Side-chain changes in a minibinder against an alpha/beta hydrolase

A site made of strands, helices and loops poses a mixed chemical problem: its exposed backbone needs hydrogen-bond partners, its hydrophobic side chains need cover from water, and its charges need compatible neighbours. Here such a site belonged to an alpha/beta hydrolase from Gammaproteobacteria, possibly one domain of it, and the binder was a 65-residue minibinder. All structures and outcomes were computed, and none was confirmed by experiment.

Target sequence: YPQQKTFDVQKRAYDYTPTPSAEFQAQGKYKYGGADQFIAFLNNELKPEIAKQFPINSQQQSLYGHSFGGLFVLYHFFQKPTAFQRYFAASPSLWFDQGMLFGELEQWQSQKQTVFAMLMTTGGT

Starting binder: GHLIINLDDYDEEEEEEEVEEEEEYGNYRIVRYKNGTVVVTPRYGSRRFRRERRRHFRAFMRSLQ

The two are predicted to dock like this:
Amino acid sequence: YPQQKTFDVQKRAYDYTPTPSAEFQAQGKYKYGGADQFIAFLNNELKPEIAKQFPINSQQQSLYGHSFGGLFVLYHFFQKPTAFQRYFAASPSLWFDQGMLFGELEQWQSQKQTVFAMLMTTGGT
Amino acid sequence: GHLIINLDDYDEEEEEEEVEEEEEYGNYRIVRYKNGTVVVTPRYGSRRFRRERRRHFRAFMRSLQ
Repeated sequence: YPQQKTFDVQKRAYDYTPTPSAEFQAQGKYKYGGADQFIAFLNNELKPEIAKQFPINSQQQSLYGHSFGGLFVLYHFFQKPTAFQRYFAASPSLWFDQGMLFGELEQWQSQKQTVFAMLMTTGGT
Repeated sequence: GHLIINLDDYDEEEEEEEVEEEEEYGNYRIVRYKNGTVVVTPRYGSRRFRRERRRHFRAFMRSLQ
């Protein structure tokens, strides 16, 4: 039980976070910074494999995540916004690396968006 | 159908009656529902904040209707 739980938490922290500052990584509990590779995996390997097995509507693809998963949803959206049509970031971990994503989030909120939907909740941490 | 990649674990017991098909791909669980929706979830053992995560995911699922 505990061993599997610990492994999953560490893998989650790595896959869902962008590369942090060296200072944040040195003080961090987990290894971070795998998000770019995970974006590539989702779009080049996972989504194509699912589309082989199931009749997927390419215009109805959604990405959902909570906490670190929510942080990843925002990061993915800023890197490749058209890969999914809807992004849902529940209680995203915006504290990560001293708020590294705040500037991009602020900039996005100040612009009109017409191609996709983004929903963010701030409850619970 | 609709593809949903859910980056978090969720409680499936309340939705089992709507599940048509279930498969695995590496460390990912793939569930096809009767309405044609496909939800893909990475497998991991953490249940921390499960009730809050479930509440948020259900709200998200309703927003797609």

The binder's first strand paired with the target backbone from Q60 to Y64. Its other strands covered the target's F41, L46, I50 and F54, and its helix lay across Y64, F88 and A90. Each variant was compared with its parent sequence, the best design up to that point. Changes always refer to the binder and came in pairs, so neither partner's effect was isolated.

For the H2→Y + N6→E variant, we'd expect weaker binding than the parent's. Tyrosine in the N-terminal loop stayed against target Q60 but lost histidine's hydrogen bond to S62. Glutamate on the first strand still met target Y64, perhaps unfavorably for a charged group, and binder R53 lost its hydrogen bond to that tyrosine.

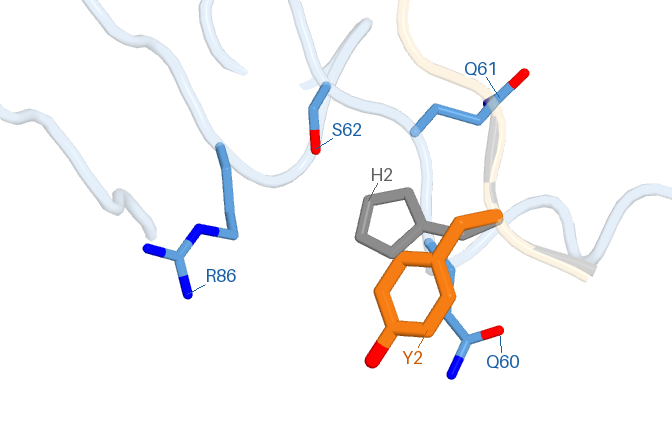
H2→Y near target Q60, Q61, S62 and R86, with the old side chain gray, the new one orange and target residues blue. Only one of the repeated predictions is pictured each time, with dashes for its possible hydrogen bonds; the text counts only contacts that most of the models share.

With L3→G + D8→A, the binder appeared in the model to bind less tightly. Glycine kept the strand pairing but could not replace leucine against target I56 and Q61. Alanine, in the following loop, gave up aspartate's salt bridge to target R12 and hydrogen bond to the H66 backbone. Binder D9 took over the bridge, apparently without making up the losses.

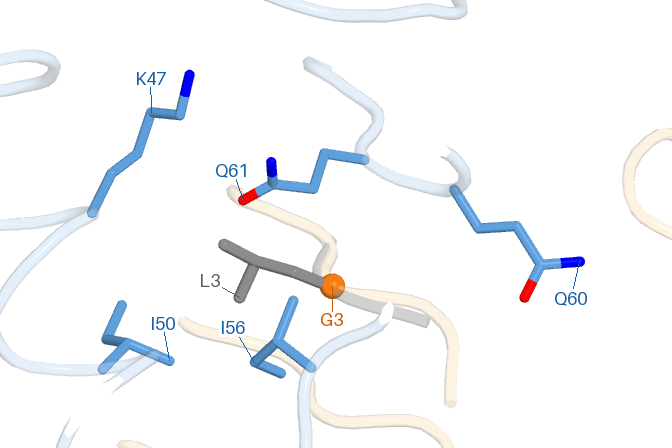
L3→G with target K47, I50, I56, Q60 and Q61.

N6→L + P42→Y lowered predicted binding relative to the parent sequence. Leucine still met target Y64, and tyrosine on the fourth strand reached target F38 and F41, where proline had only grazed Y16. However, binder L7 lost target G65 and G69, suggesting that the added bulk disturbed an existing fit.

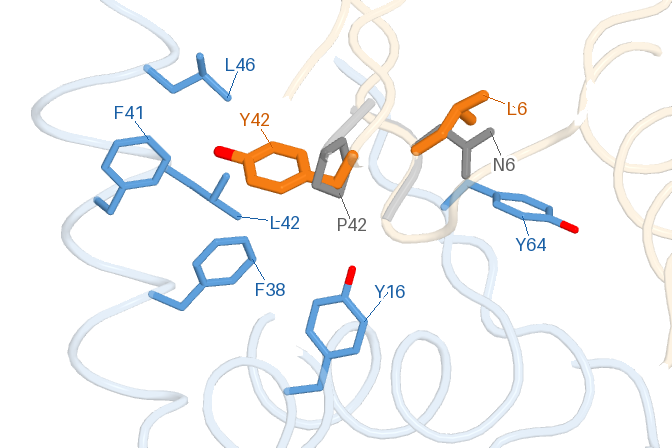
P42→Y and N6→L with target Y16, F38, F41, L42, L46 and Y64.

The L3→R + E52→Q variant was expected to bind far more weakly than its parent. No reliable complex emerged, so the new contacts were unknown. Arginine may have been ill suited to leucine's place beside target I56, while glutamine removed the charge from a helix residue that had hydrogen-bonded to the target's G124 backbone.

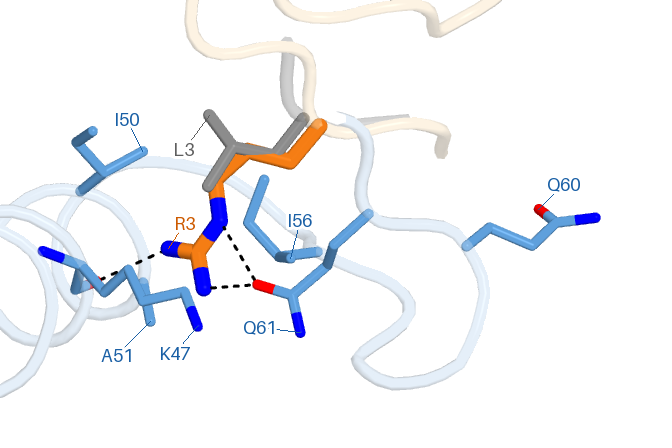
L3→R with target K47, I50, A51, I56, Q60 and Q61.

With G1→D + L7→Y, the binder was predicted to hold on much less tightly, and the model could not place it with confidence. G1 had made backbone hydrogen bonds to target P55 and N57. L7 had nestled among target Y16, F38, L63, G69 and F72, a largely hydrophobic pocket plausibly too small for tyrosine.

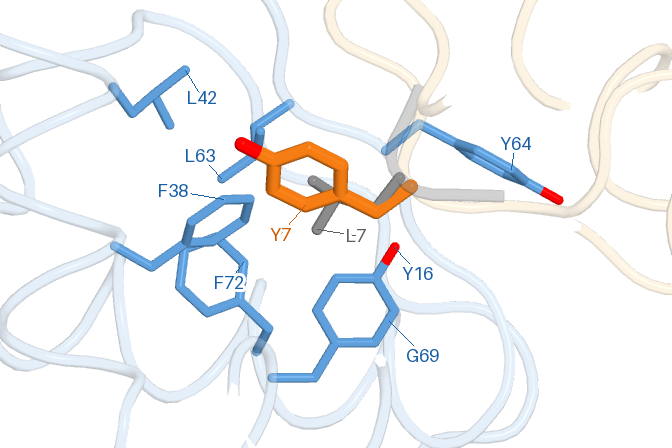
L7→Y with target Y16, F38, L42, L63, Y64, G69 and F72.

H56→N + F60→M left computed binding about level with the parent's, which was retained. In the binder helix, asparagine lost histidine's contact with target A90 and only brushed Y64 and T121. Methionine lost target S62 but still covered Y64 and F88, suggesting that a flexible hydrophobic chain could stand in for the ring.

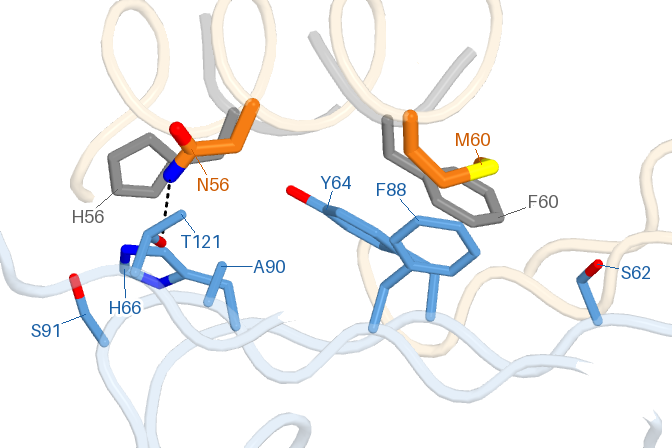
F60→M and H56→N with target S62, Y64, H66, F88, A90, S91 and T121.

For S46→Y + H56→I, we'd expect much stronger binding than the parent's. The loop serine had hardly reached target D8, whereas tyrosine lay against target R12, and aromatic rings pair well with arginine. Isoleucine traded target A90 for F88, a natural hydrophobic partner. Together these gains apparently outweighed the loss of binder R53's hydrogen bond to target Y64. This variant became the parent sequence.

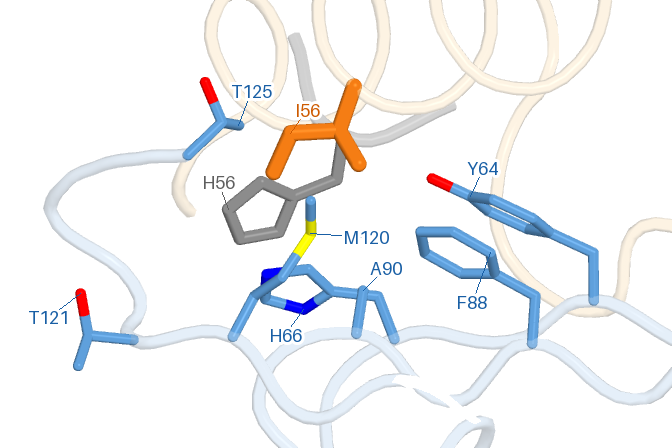
H56→I with target Y64, H66, F88, A90, M120, T121 and T125.

With I4→V + N6→L, the modelled binder gripped less tightly. Both strand positions kept their contacts, position 4 faintly with target S62 and Y64, and position 6 with Y64, so these did not explain the result. Further along, binder L7 lost its hydrogen bond to target Y16, and binder D8 its salt bridge to R12, which may have mattered more.

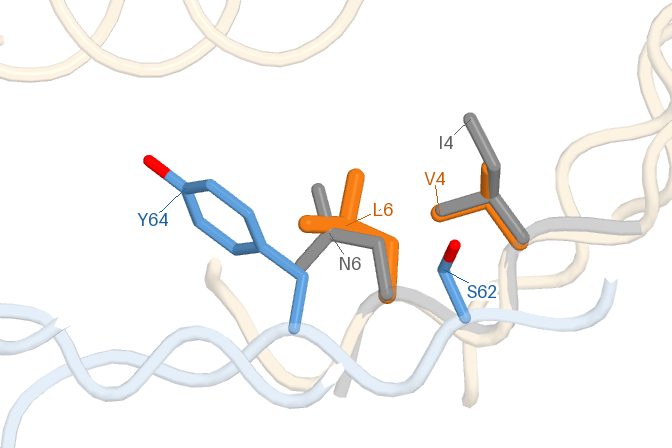
I4→V and N6→L with target S62 and Y64.

E23→D + V40→F sharply reduced predicted binding. On the second strand, aspartate lost glutamate's faint contact with target Q53 and F54. On the fourth, phenylalanine added target L46 to valine's contact with I50. Yet binder D8 lost its bonds to target R12 and H66, so the larger ring may have shifted the interface.

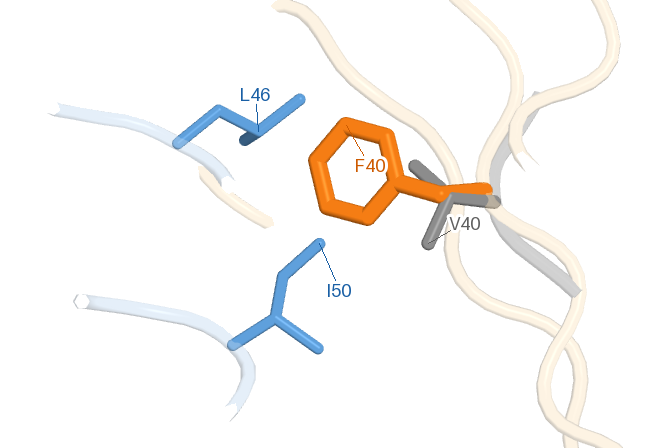
V40→F with target L46 and I50.

The N6→E + I56→A variant was expected to bind far more weakly than its parent. Both new residues merely grazed target Y64, and alanine was too short to reach F88. Binder Y46 also left target R12, so both contacts gained with the parent sequence were gone, a likely source of the decline.

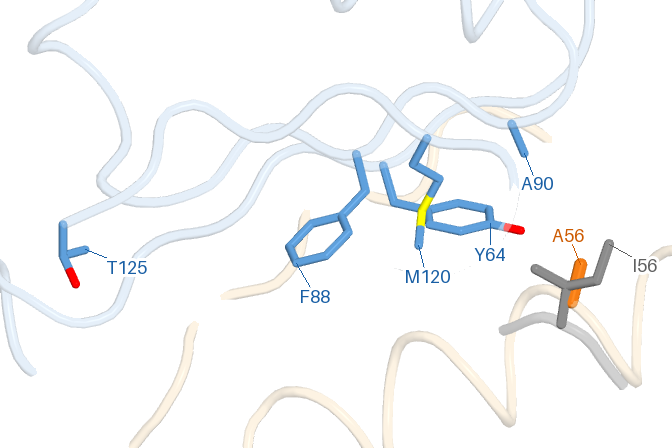
I56→A with target Y64, F88, A90, M120 and T125.

With I5→W + F60→N, the binder appeared in the prediction to bind much less tightly, and no dependable arrangement was found. Tryptophan probably overfilled the first-strand isoleucine's space among target L42, L63 and F84. Asparagine, unlike the earlier methionine, offered little hydrophobic cover for target Y64 and F88.

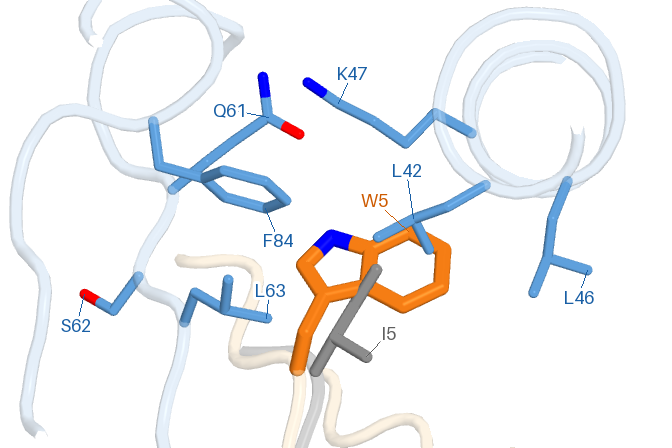
I5→W with target L42, L46, K47, Q61, S62, L63 and F84.

H2→N + E12→P greatly improved predicted binding over the parent sequence. Asparagine stayed against target Q60 but lost histidine's hydrogen bonds to Q60 and S62, and loop position 12 had no lasting target contact before or after. The contacts therefore did not explain the gain, although proline may have stiffened its loop. Both changes were carried forward into the new parent sequence.

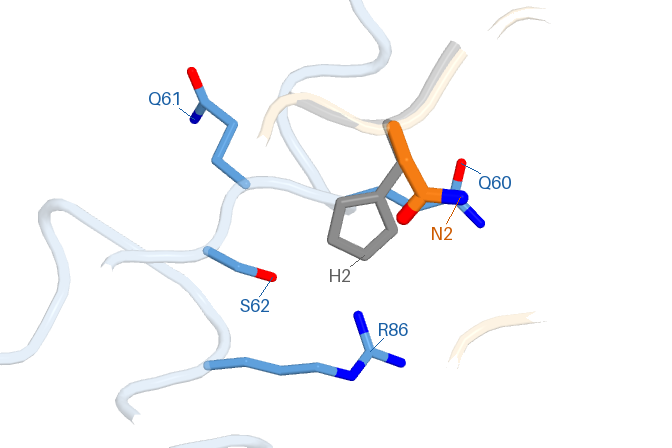
H2→N with target Q60, Q61, S62 and R86.

For G1→E + I56→V, we'd expect weaker binding than the parent's. The N-terminal glutamate preserved the backbone hydrogen bonds and added contact with target P55. Valine, one carbon smaller than isoleucine, only skimmed target Y64, F88 and A90, suggesting that hydrophobicity without enough reach was insufficient.

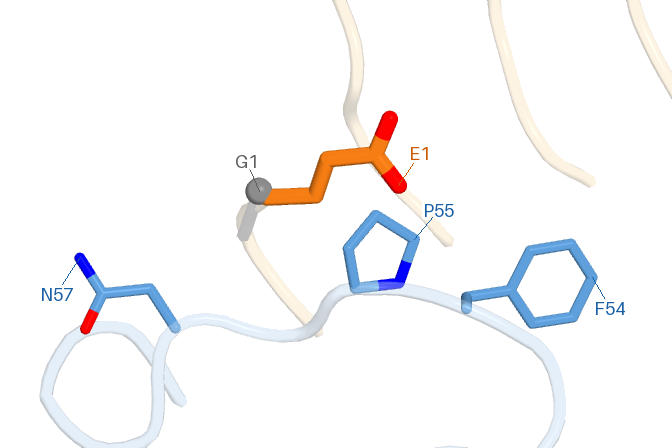
G1→E with target F54, P55 and N57.

With P42→K + I56→M, the modelled binder held the target far less tightly. Lysine made only marginal contact with target D15 and Y16, much as proline had with Y16. Methionine met target H66 and A90 instead of F88, and the binder's first strand lost contacts with L42 and Y64. Isoleucine's branched shape may thus have mattered as well as its size.

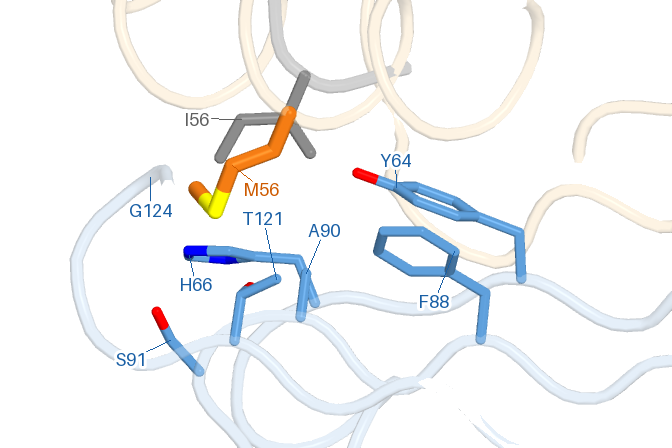
I56→M with target Y64, H66, F88, A90, S91, T121 and G124.

F57→I + F60→S caused a large drop in computed binding. Both helix phenylalanines had rested against target Y64, with F60 also covering S62 and F88. Neither replacement kept any steady contact, and binder I56 lost target F88 too, as though this face of the helix had lifted away.

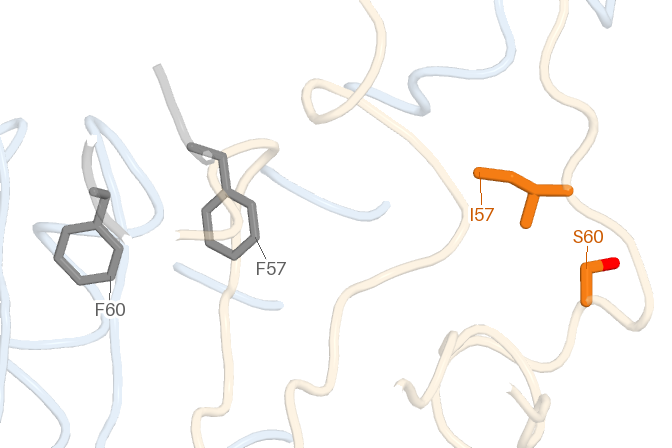
F60→S and F57→I, with the old binder laid onto the new pose and no target residue close enough to be drawn.

The D8→Q + R32→M variant was expected to bind much more weakly than its parent. Neutral glutamine lay against target Y64 and H66 but lost the R12 salt bridge and the H66 hydrogen bond. Methionine on the third strand kept target F54 and added P55. Binder D9 again took over the bridge, but Y46 left R12, suggesting that the charge's placement mattered.

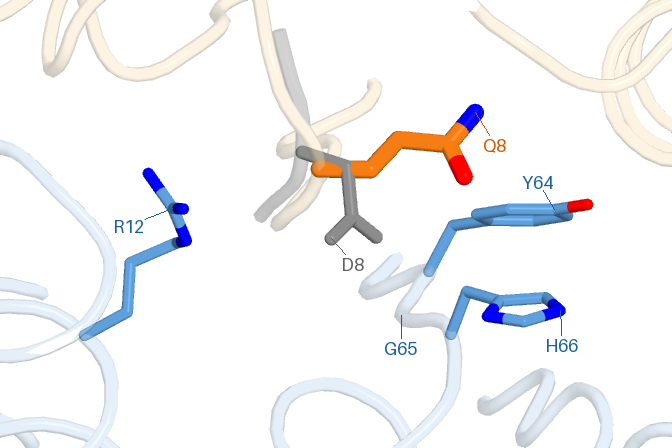
D8→Q with target R12, Y64, G65 and H66.

With D8→R + E52→N, the binder was predicted to bind far less tightly, and its placement was too uncertain to read contacts from. Arginine put a positive charge where aspartate had paired with target R12, making repulsion plausible. The shorter asparagine may also have fallen short of target G124.

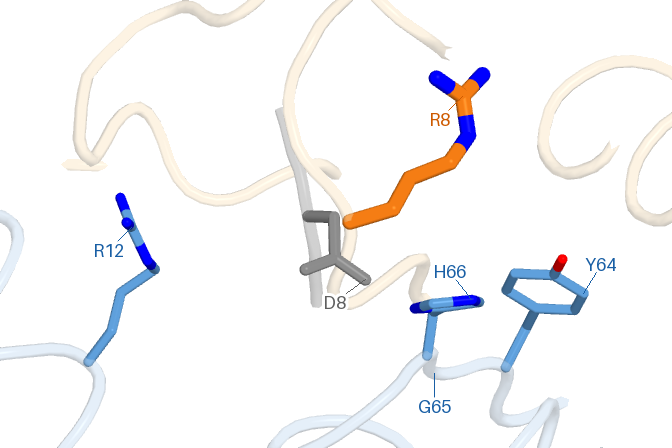
D8→R with target R12, Y64, G65 and H66.

The best design overall carried H2→N + E12→P + S46→Y + H56→I. It had a confidently modelled interface and was predicted to bind far more strongly than the starting binder.

Final binder: GNLIINLDDYDPEEEEEEVEEEEEYGNYRIVRYKNGTVVVTPRYGYRRFRRERRRIFRAFMRSLQ

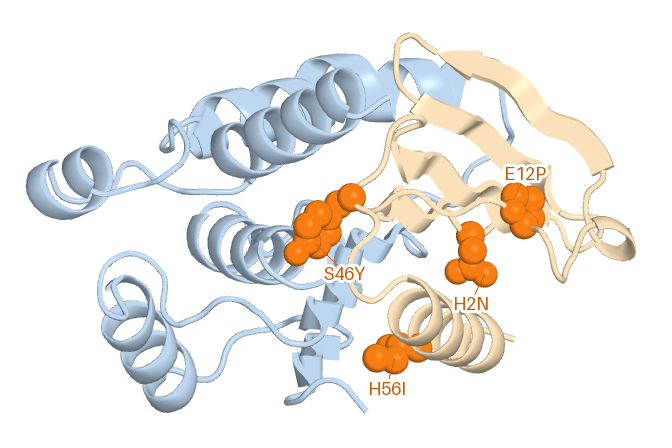
The final complex, with the target pale blue, the binder pale orange and the side chains that differ from the start as orange spheres.

Within the limits of paired changes, the predictions favored a binder strand paired with the target's Q60 to Y64 segment, with medium aliphatic side chains at L3, I5 and L7 and asparagine kept at position 6. They favored aspartate at binder position 8 and tyrosine at 46, both facing target R12. On the helix, they favored isoleucine at 56 against target F88, phenylalanine at 57 against Y64, and a large hydrophobic residue at 60 across both. Asparagine at 2 and proline at 12 were favored together, for unclear reasons. Binder Y25, Y28, I30 and V38 covered the target's hydrophobic surface from F41 to I56 but were never varied.

The predictions argued against larger aromatics at binder positions 5, 7, 40 and 42, glycine or arginine at 3, removal or reversal of the charge at 8, and small polar residues at 60. They tended to favor side chains that fitted the available space without dislodging neighbouring contacts.